Biochemist: What surface does this nanobody cover on its target, a DUF4286 domain-containing protein from unclassified Bacteroidota?

The target sequence is: MGEGPPNENQRSKTETPERETPTPKPPRMVIYEVNLAVESDRVNEYSAWLEEHVREMLELDGFENAALYARSSPEDTPDEDADAPDRVPEGERHWTVHYHLDSREALDRYLDEDADAMRADADSGGSGGAFFDSATVTERRVLESRKVFSHQER

The starting nanobody is: QVQLVESGGGLVQAGGSLRLSCAASRRTDSLKAMAWFRQAPGKEREFVAKIGLKLGTTTYGDSVKGRFTISRDKGKNTVYLQMDSLKPEDTAVYYCAAARRFYPSVPESLFDYWGQGTQVTVSS

Co-folded model of the target and the binder:
């Protein structure tokens, strides 16, 4: 019972000059960014729902952690509200969720296999019910790590 | 291959409490969620509760919210269902289920492994 030599040690000939030890590819940490506009009078209810949704997302493979941000402009100050104490608040709040994933492959798996289910749950109003329509996903972006700048410890 | 074994069923008076346990045959990193379903005679199987095995995120069926609590032993292959304020309508065979993926939805087709069931009977 003999077989010819495996062909893997004779993978494509060395017709190109290539380095014999491939440079280890650094891990490509990615951030999946979801930007939201939330009606100002629904922020408390939507925020409670969003926090539960984020915790469900973190149950998925490859999701390491997440951070929720409120976006504002540098011109926003607390004292501007004193000039309009009796006006009905209008407009929308702008939120950003960053999901930190281990790799682009983990994000691609999520988009291919899980995103439809997680988005359908969000659209059905999971724990948020009818108030879910008070928010809009304004964009989704992928941020791939290129270089991290930090001071080094020791 | 994972085998799930339920225990803790029995007869209990309305208003009483009961705790079910589900042991998986071995700890495995391939399981991502465990759940309880129940089936009363002549009815379709109904979702009761689910827990994510990475972070412990829980989800409950509407008929049991506030009365039932799913939990797990950290580091062990055991999941529990604490059932409080039991009603005759809770009478059913309770099944443990496990899945290799976590989904927010709860149809039974998403669960890969099933136990044999344990009977819970709530007398009035």

Structural biologist: It covers a largely acidic patch formed by two helical stretches. One carries target Glu56, Leu58 and Glu59 and leads into a loop with Leu60, Asp61 and Phe63. The other carries Glu113, Ala117, Met118 and Asp121. The structures are modeled, so every effect on binding is a prediction rather than a measurement. Numbering runs sequentially along each chain, without an antibody scheme.

Biochemist: With the starting nanobody as our template, what does L53I+L55Y in CDR2 do?

Structural biologist: Predicted affinity falls. Binder Leu55 rests against target Leu58 and Glu59 and hydrogen-bonds to Glu59 through its backbone, while Leu53 only grazes Glu59. The variant cannot be placed reliably, and neither mutation can be blamed alone.

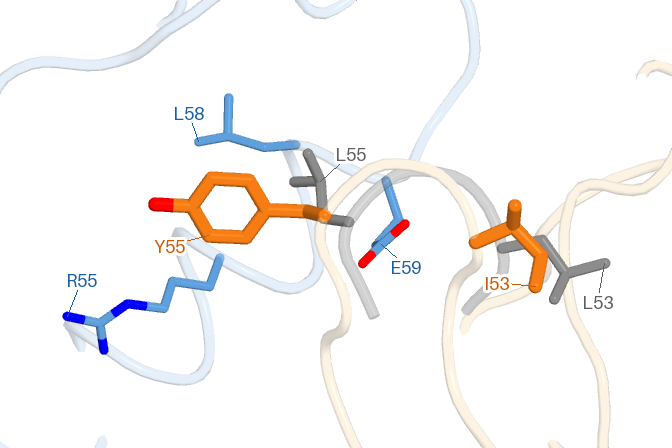
L53I+L55Y is shown with old side chains in gray, new ones in orange, and target Arg55, Leu58 and Glu59 in blue. In every panel, a dashed line is a polar contact in that particular model; the text counts only contacts that most of the models share.

Biochemist: What about G56A in the same loop?

Structural biologist: The predicted effect is neutral, so the template stays. Alanine keeps glycine's backbone hydrogen bond to target Glu59, and its methyl group adds no contact.

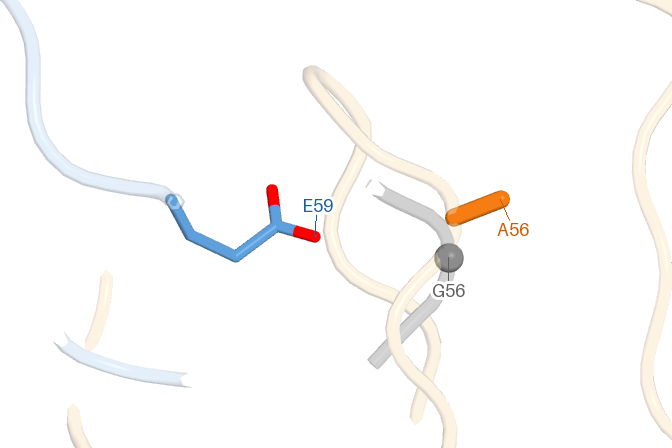
G56A is shown beside target Glu59.

Biochemist: How does K54R, also in CDR2, fare?

Structural biologist: It is expected to hurt. Binder Lys54 hydrogen-bonds to the backbone of target Leu58, Leu60 and Phe63, where the helix ends. Arginine keeps those bonds but no longer packs against Leu58, and a new hydrogen bond from binder Thr59 to target Glu56 does not compensate. Lysine's compact tip probably fits this site better.

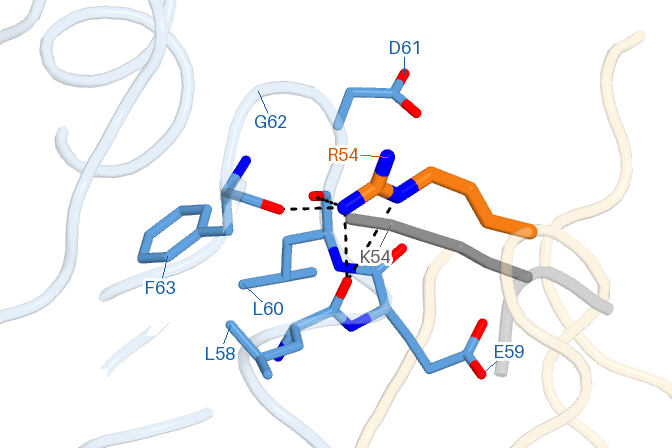
K54R is shown with the target segment from Leu58 to Phe63.

Biochemist: And G52S, earlier in CDR2?

Structural biologist: Predicted affinity falls sharply. Binder Gly52 makes only glancing contact with target Glu59, and the serine variant has no dependable binding arrangement. The contacts do not explain so large a loss.

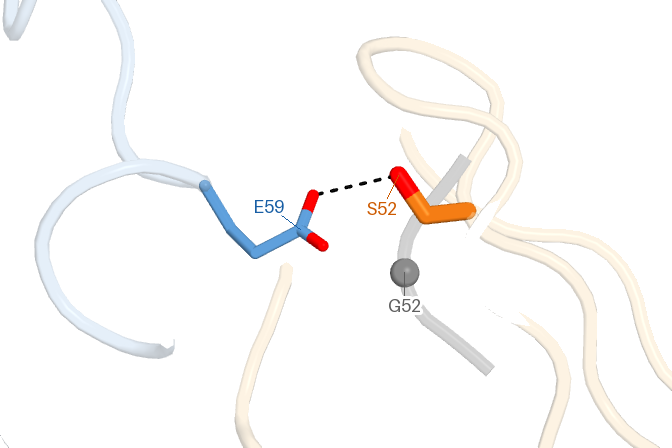
G52S is shown near target Glu59.

Biochemist: What happens with F102N in CDR3?

Structural biologist: The predicted effect is strongly negative. Binder Phe102 lies against target Glu56 and Glu59, whereas with asparagine the complex becomes uncertain. Glutamates have nonpolar stems beneath their charged tips, and a small polar amide may cover them poorly.

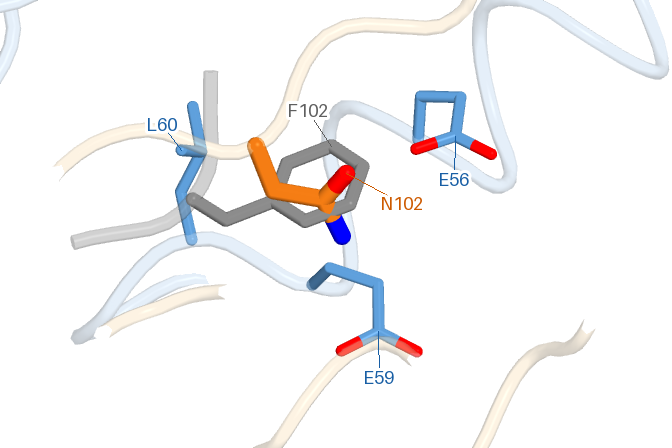
F102N is shown with target Glu56, Glu59 and Leu60.

Biochemist: Back in CDR2, what does T59E do?

Structural biologist: Predicted affinity is about unchanged, and the template keeps threonine. Binder Thr59 just brushes target Glu56. The new glutamate puts a like charge near that residue, apparently at little cost in this peripheral position.

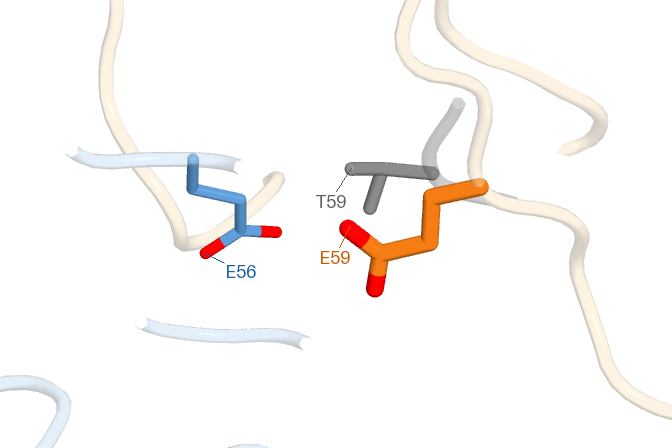
T59E is shown beside target Glu56.

Biochemist: What is the prediction for K54I?

Structural biologist: It is expected to hurt badly, and the variant has no reliable placement. Isoleucine's side chain cannot donate the hydrogen bonds that lysine gives to the backbone of target Leu58, Leu60 and Phe63. Together with the arginine result, this suggests that the site needs both a donor and the right shape.

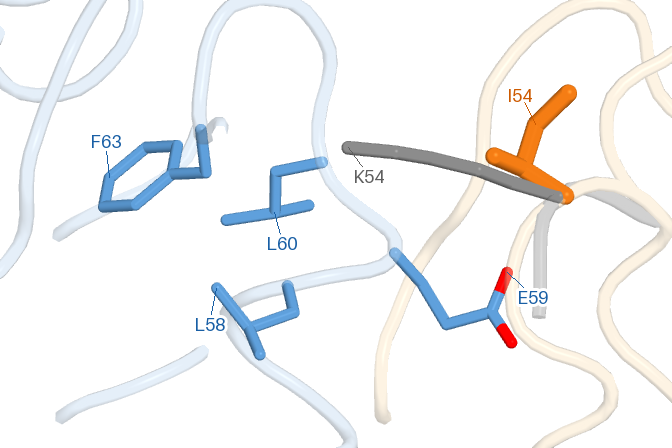
K54I is laid onto the template's pose, with target Leu58, Glu59, Leu60 and Phe63.

Biochemist: How about T57Y in CDR2?

Structural biologist: Predicted affinity rises, and this variant becomes the template. Threonine's side-chain hydrogen bond to target Glu59 goes, but the backbone bond remains, and tyrosine extends the packing from Glu59 to target Arg55 and Glu56. Covering more of the helix plausibly explains the gain. In CDR3, binder Arg101 gains contact with target Arg109, and binder Pro104 trades target Asp121 for Asp114.

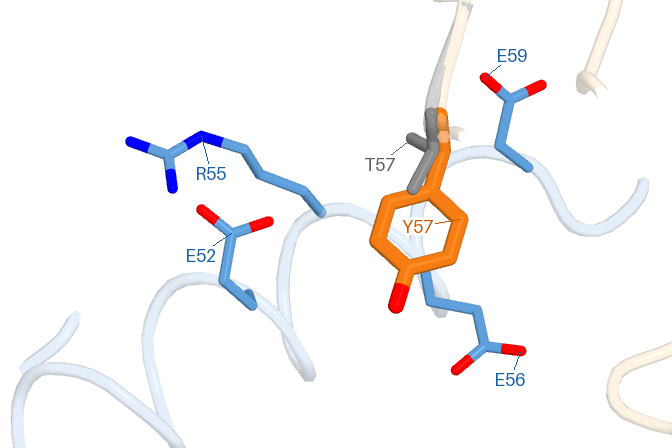
T57Y is shown with target Glu52, Arg55, Glu56 and Glu59.

Biochemist: What comes of F102P+P104H in CDR3?

Structural biologist: The predicted effect is positive, and both mutations join the template. Binder Pro102 keeps phenylalanine's contacts with target Glu56, Glu59 and Leu60 and adds Met118. Where binder Pro104 touches target Asp114, Ala117 and Met118, His104 instead meets Trp49, Glu52 and Glu56, hydrogen-bonding to Glu56 and, through its backbone, to Asp121.

The nanobody also shifts. Its Leu53 gains a backbone bond to target Glu59 as its Gly56 and Tyr57 lose theirs. Binder Lys32 in CDR1 reaches target Leu60, and binder Arg101 bonds to the backbone of target Glu113 while escaping the like charge of Arg109. The credit belongs to the pair of mutations.

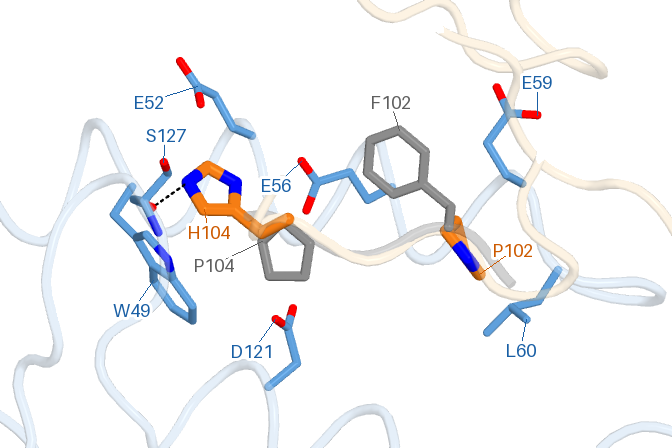
F102P+P104H is shown with the old binder laid onto the new pose, near target Trp49, Glu52, Glu56, Glu59, Leu60 and Asp121.

Biochemist: And S109E, further along CDR3?

Structural biologist: Predicted affinity holds roughly level, so serine stays. Neither side chain makes a lasting contact with the target. Binder Lys32 loses its packing against target Leu60, with no evident penalty.

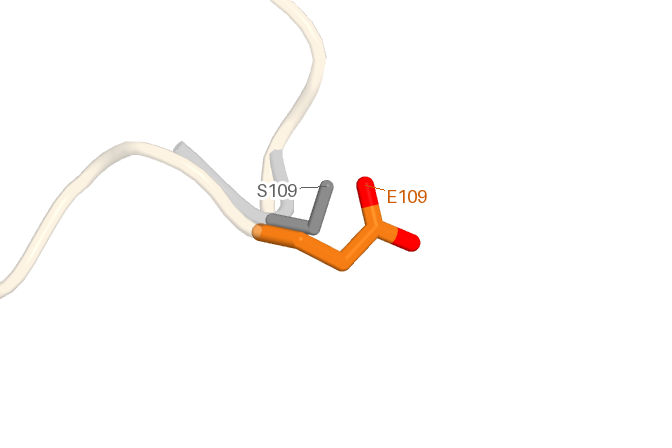
S109E is shown with no target residue close enough to draw.

Biochemist: What does P102L+Y103F do in that loop?

Structural biologist: Predicted affinity falls steeply. Leucine loses proline's contact with target Met118. Binder Tyr103 lies against target Ala117, Met118 and Asp121, but phenylalanine keeps only Ala117. The CDR2 backbone bonds revert to their earlier pattern, and binder Lys32 and Lys54 lose their packing against target Leu60 and Leu58, respectively. Proline's rigidity, tyrosine's hydroxyl or both may support the shifted arrangement.

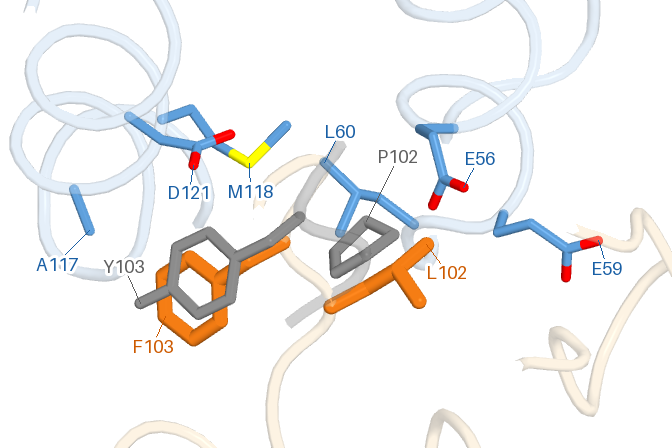
P102L+Y103F is shown with target Glu56, Glu59, Leu60, Ala117, Met118 and Asp121.

Biochemist: How does H104I compare with the template?

Structural biologist: Its predicted effect is negative. Isoleucine still touches target Trp49 and Glu52 and keeps the backbone bond to Asp121, but both the packing and the hydrogen bond with target Glu56 disappear. That points to a useful role for histidine's polar ring.

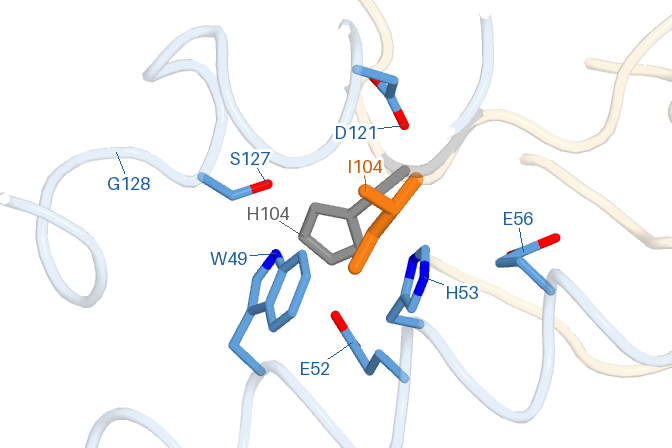
H104I is shown with target Trp49, Glu52, His53, Glu56 and Asp121.

Biochemist: What about P102R?

Structural biologist: It is expected to hurt greatly. Arginine forms a salt bridge with target Glu56 and still touches Glu59 and Leu60, but loses Met118. The CDR2 backbone bonds again revert, binder Lys32 leaves target Leu60, and binder Arg101 leaves target Ala117. A complementary charge apparently cannot replace proline's compact fit between the helices.

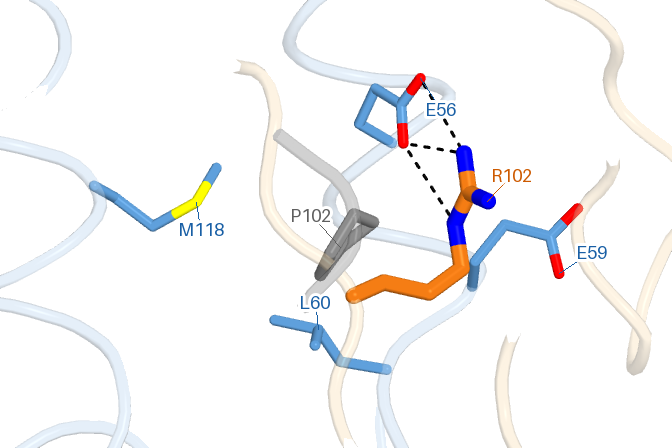
P102R is shown with target Glu56, Glu59, Leu60 and Met118.

Biochemist: Returning to CDR2, what does G52Y do?

Structural biologist: It is expected to help, and it enters the template. Where glycine hardly reaches target Glu59, tyrosine lies against Glu56 and Glu59 and hydrogen-bonds to Glu56, although binder His104 loses contact with target Trp49. Serine also has a hydroxyl yet fares badly, so the ring's reach and surface may be what count. Serine sits in an earlier template, however, which limits the comparison.

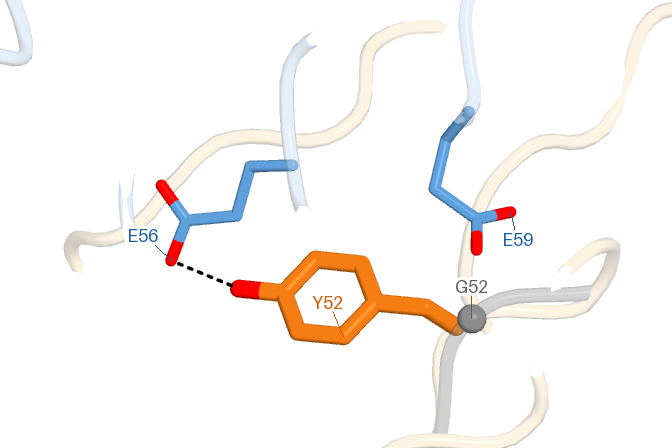
G52Y is shown with target Glu56 and Glu59.

Biochemist: And P102D in CDR3?

Structural biologist: The predicted effect is severely negative, with no trustworthy model of the complex. Proline nestles among target Glu56, Glu59, Leu60 and Met118. Aspartate would probably bury a negative charge among acidic and nonpolar neighbors.

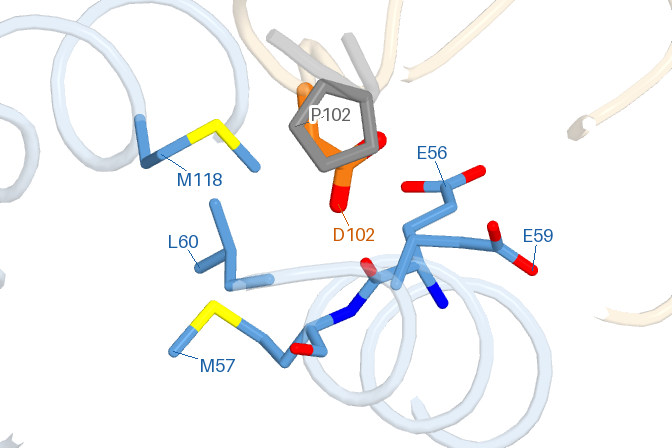
P102D is laid onto the template's pose, with target Glu56, Met57, Glu59, Leu60 and Met118.

Biochemist: What happens next door with R101H?

Structural biologist: Predicted affinity falls. Binder Arg101 forms a salt bridge with target Asp114, bonds to the Glu113 backbone and rests against Asp114 and Ala117. Histidine keeps the packing and hydrogen-bonds to Asp114, but loses the salt bridge and the Glu113 bond, probably because it is shorter and mostly uncharged. Binder Tyr103 also loses target Met118.

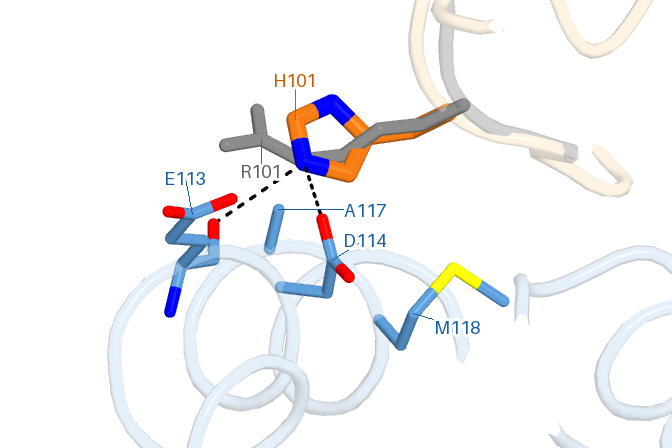
R101H is shown with target Glu113, Asp114, Ala117 and Met118.

Biochemist: How does G56D in CDR2 fare?

Structural biologist: It is expected to make little difference, so glycine stays. Both residues only skim target Glu59, which may be why the added charge is tolerated.

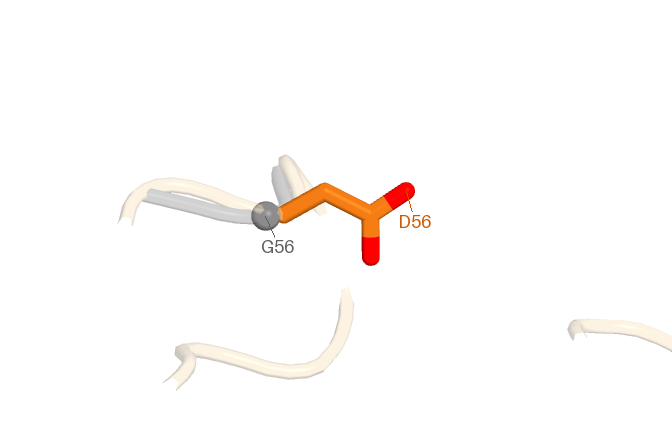
G56D is shown with no target residue near enough to draw.

Biochemist: What does R101D do in CDR3?

Structural biologist: Predicted affinity falls a long way, and the variant's position on the target is unresolved. Aspartate cannot reproduce arginine's salt bridge to target Asp114 or its bond to the Glu113 backbone, and both acidic residues would likely repel it.

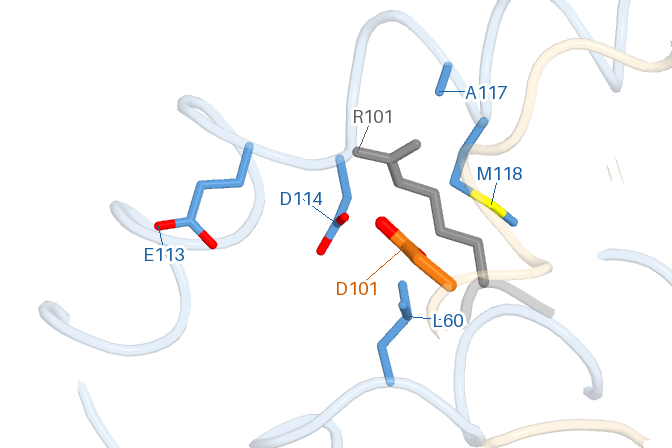
R101D is laid onto the template's pose, with target Leu60, Glu113, Asp114, Ala117 and Met118.

Biochemist: Which design is best overall?

Structural biologist: The one carrying G52Y+T57Y+F102P+P104H. Its predicted binding is far better than the starting nanobody's, and its interface is modeled with confidence.

Its sequence is: QVQLVESGGGLVQAGGSLRLSCAASRRTDSLKAMAWFRQAPGKEREFVAKIYLKLGYTTYGDSVKGRFTISRDKGKNTVYLQMDSLKPEDTAVYYCAAARRPYHSVPESLFDYWGQGTQVTVSS

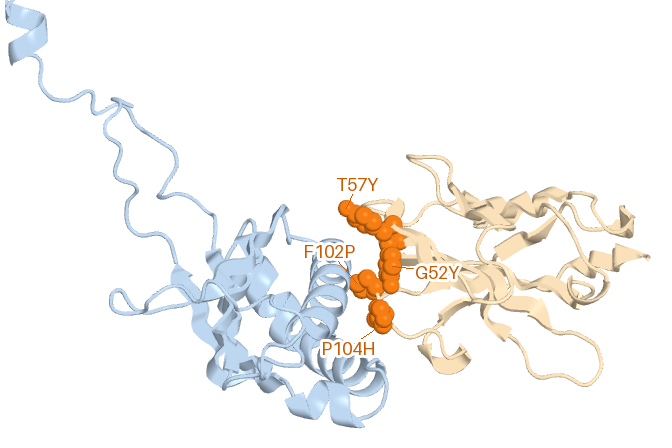
The whole final complex is shown with the target in pale blue, the binder in pale orange, and side chains that differ from the start as orange spheres.

Biochemist: So what does this target want from a binder?

Structural biologist: The predictions favor hydrogen-bond donors and well-placed positive charges, supported by rings lying against the helices. In CDR2, that means Lys54 bonding to the target backbone at the helix end, the backbone of residues 53 to 55 holding target Glu59, and tyrosines at 52 and 57 covering target Glu56 and Arg55, respectively. In CDR1, Lys32 pairs with target Asp61, though no variant tests it.

In CDR3, they favor Arg101 at target Glu113 and Asp114, a compact, nonpolar Pro102 spanning the helices, and His104 bonding to target Glu56. Binder Tyr103 covers target Ala117, Met118 and Asp121, and binder Ser105 hydrogen-bonds to Asp121, though their separate contributions are untested.

They disfavor replacing binder Lys54, even with arginine, along with serine at 52, charged or small polar residues at 102, isoleucine at 104, and removing or reversing the charge at 101. Acidic residues are tolerated at peripheral binder positions 56, 59 and 109, without predicted benefit. Even on this acidic surface, a positive charge is expected to help only where its shape also fits.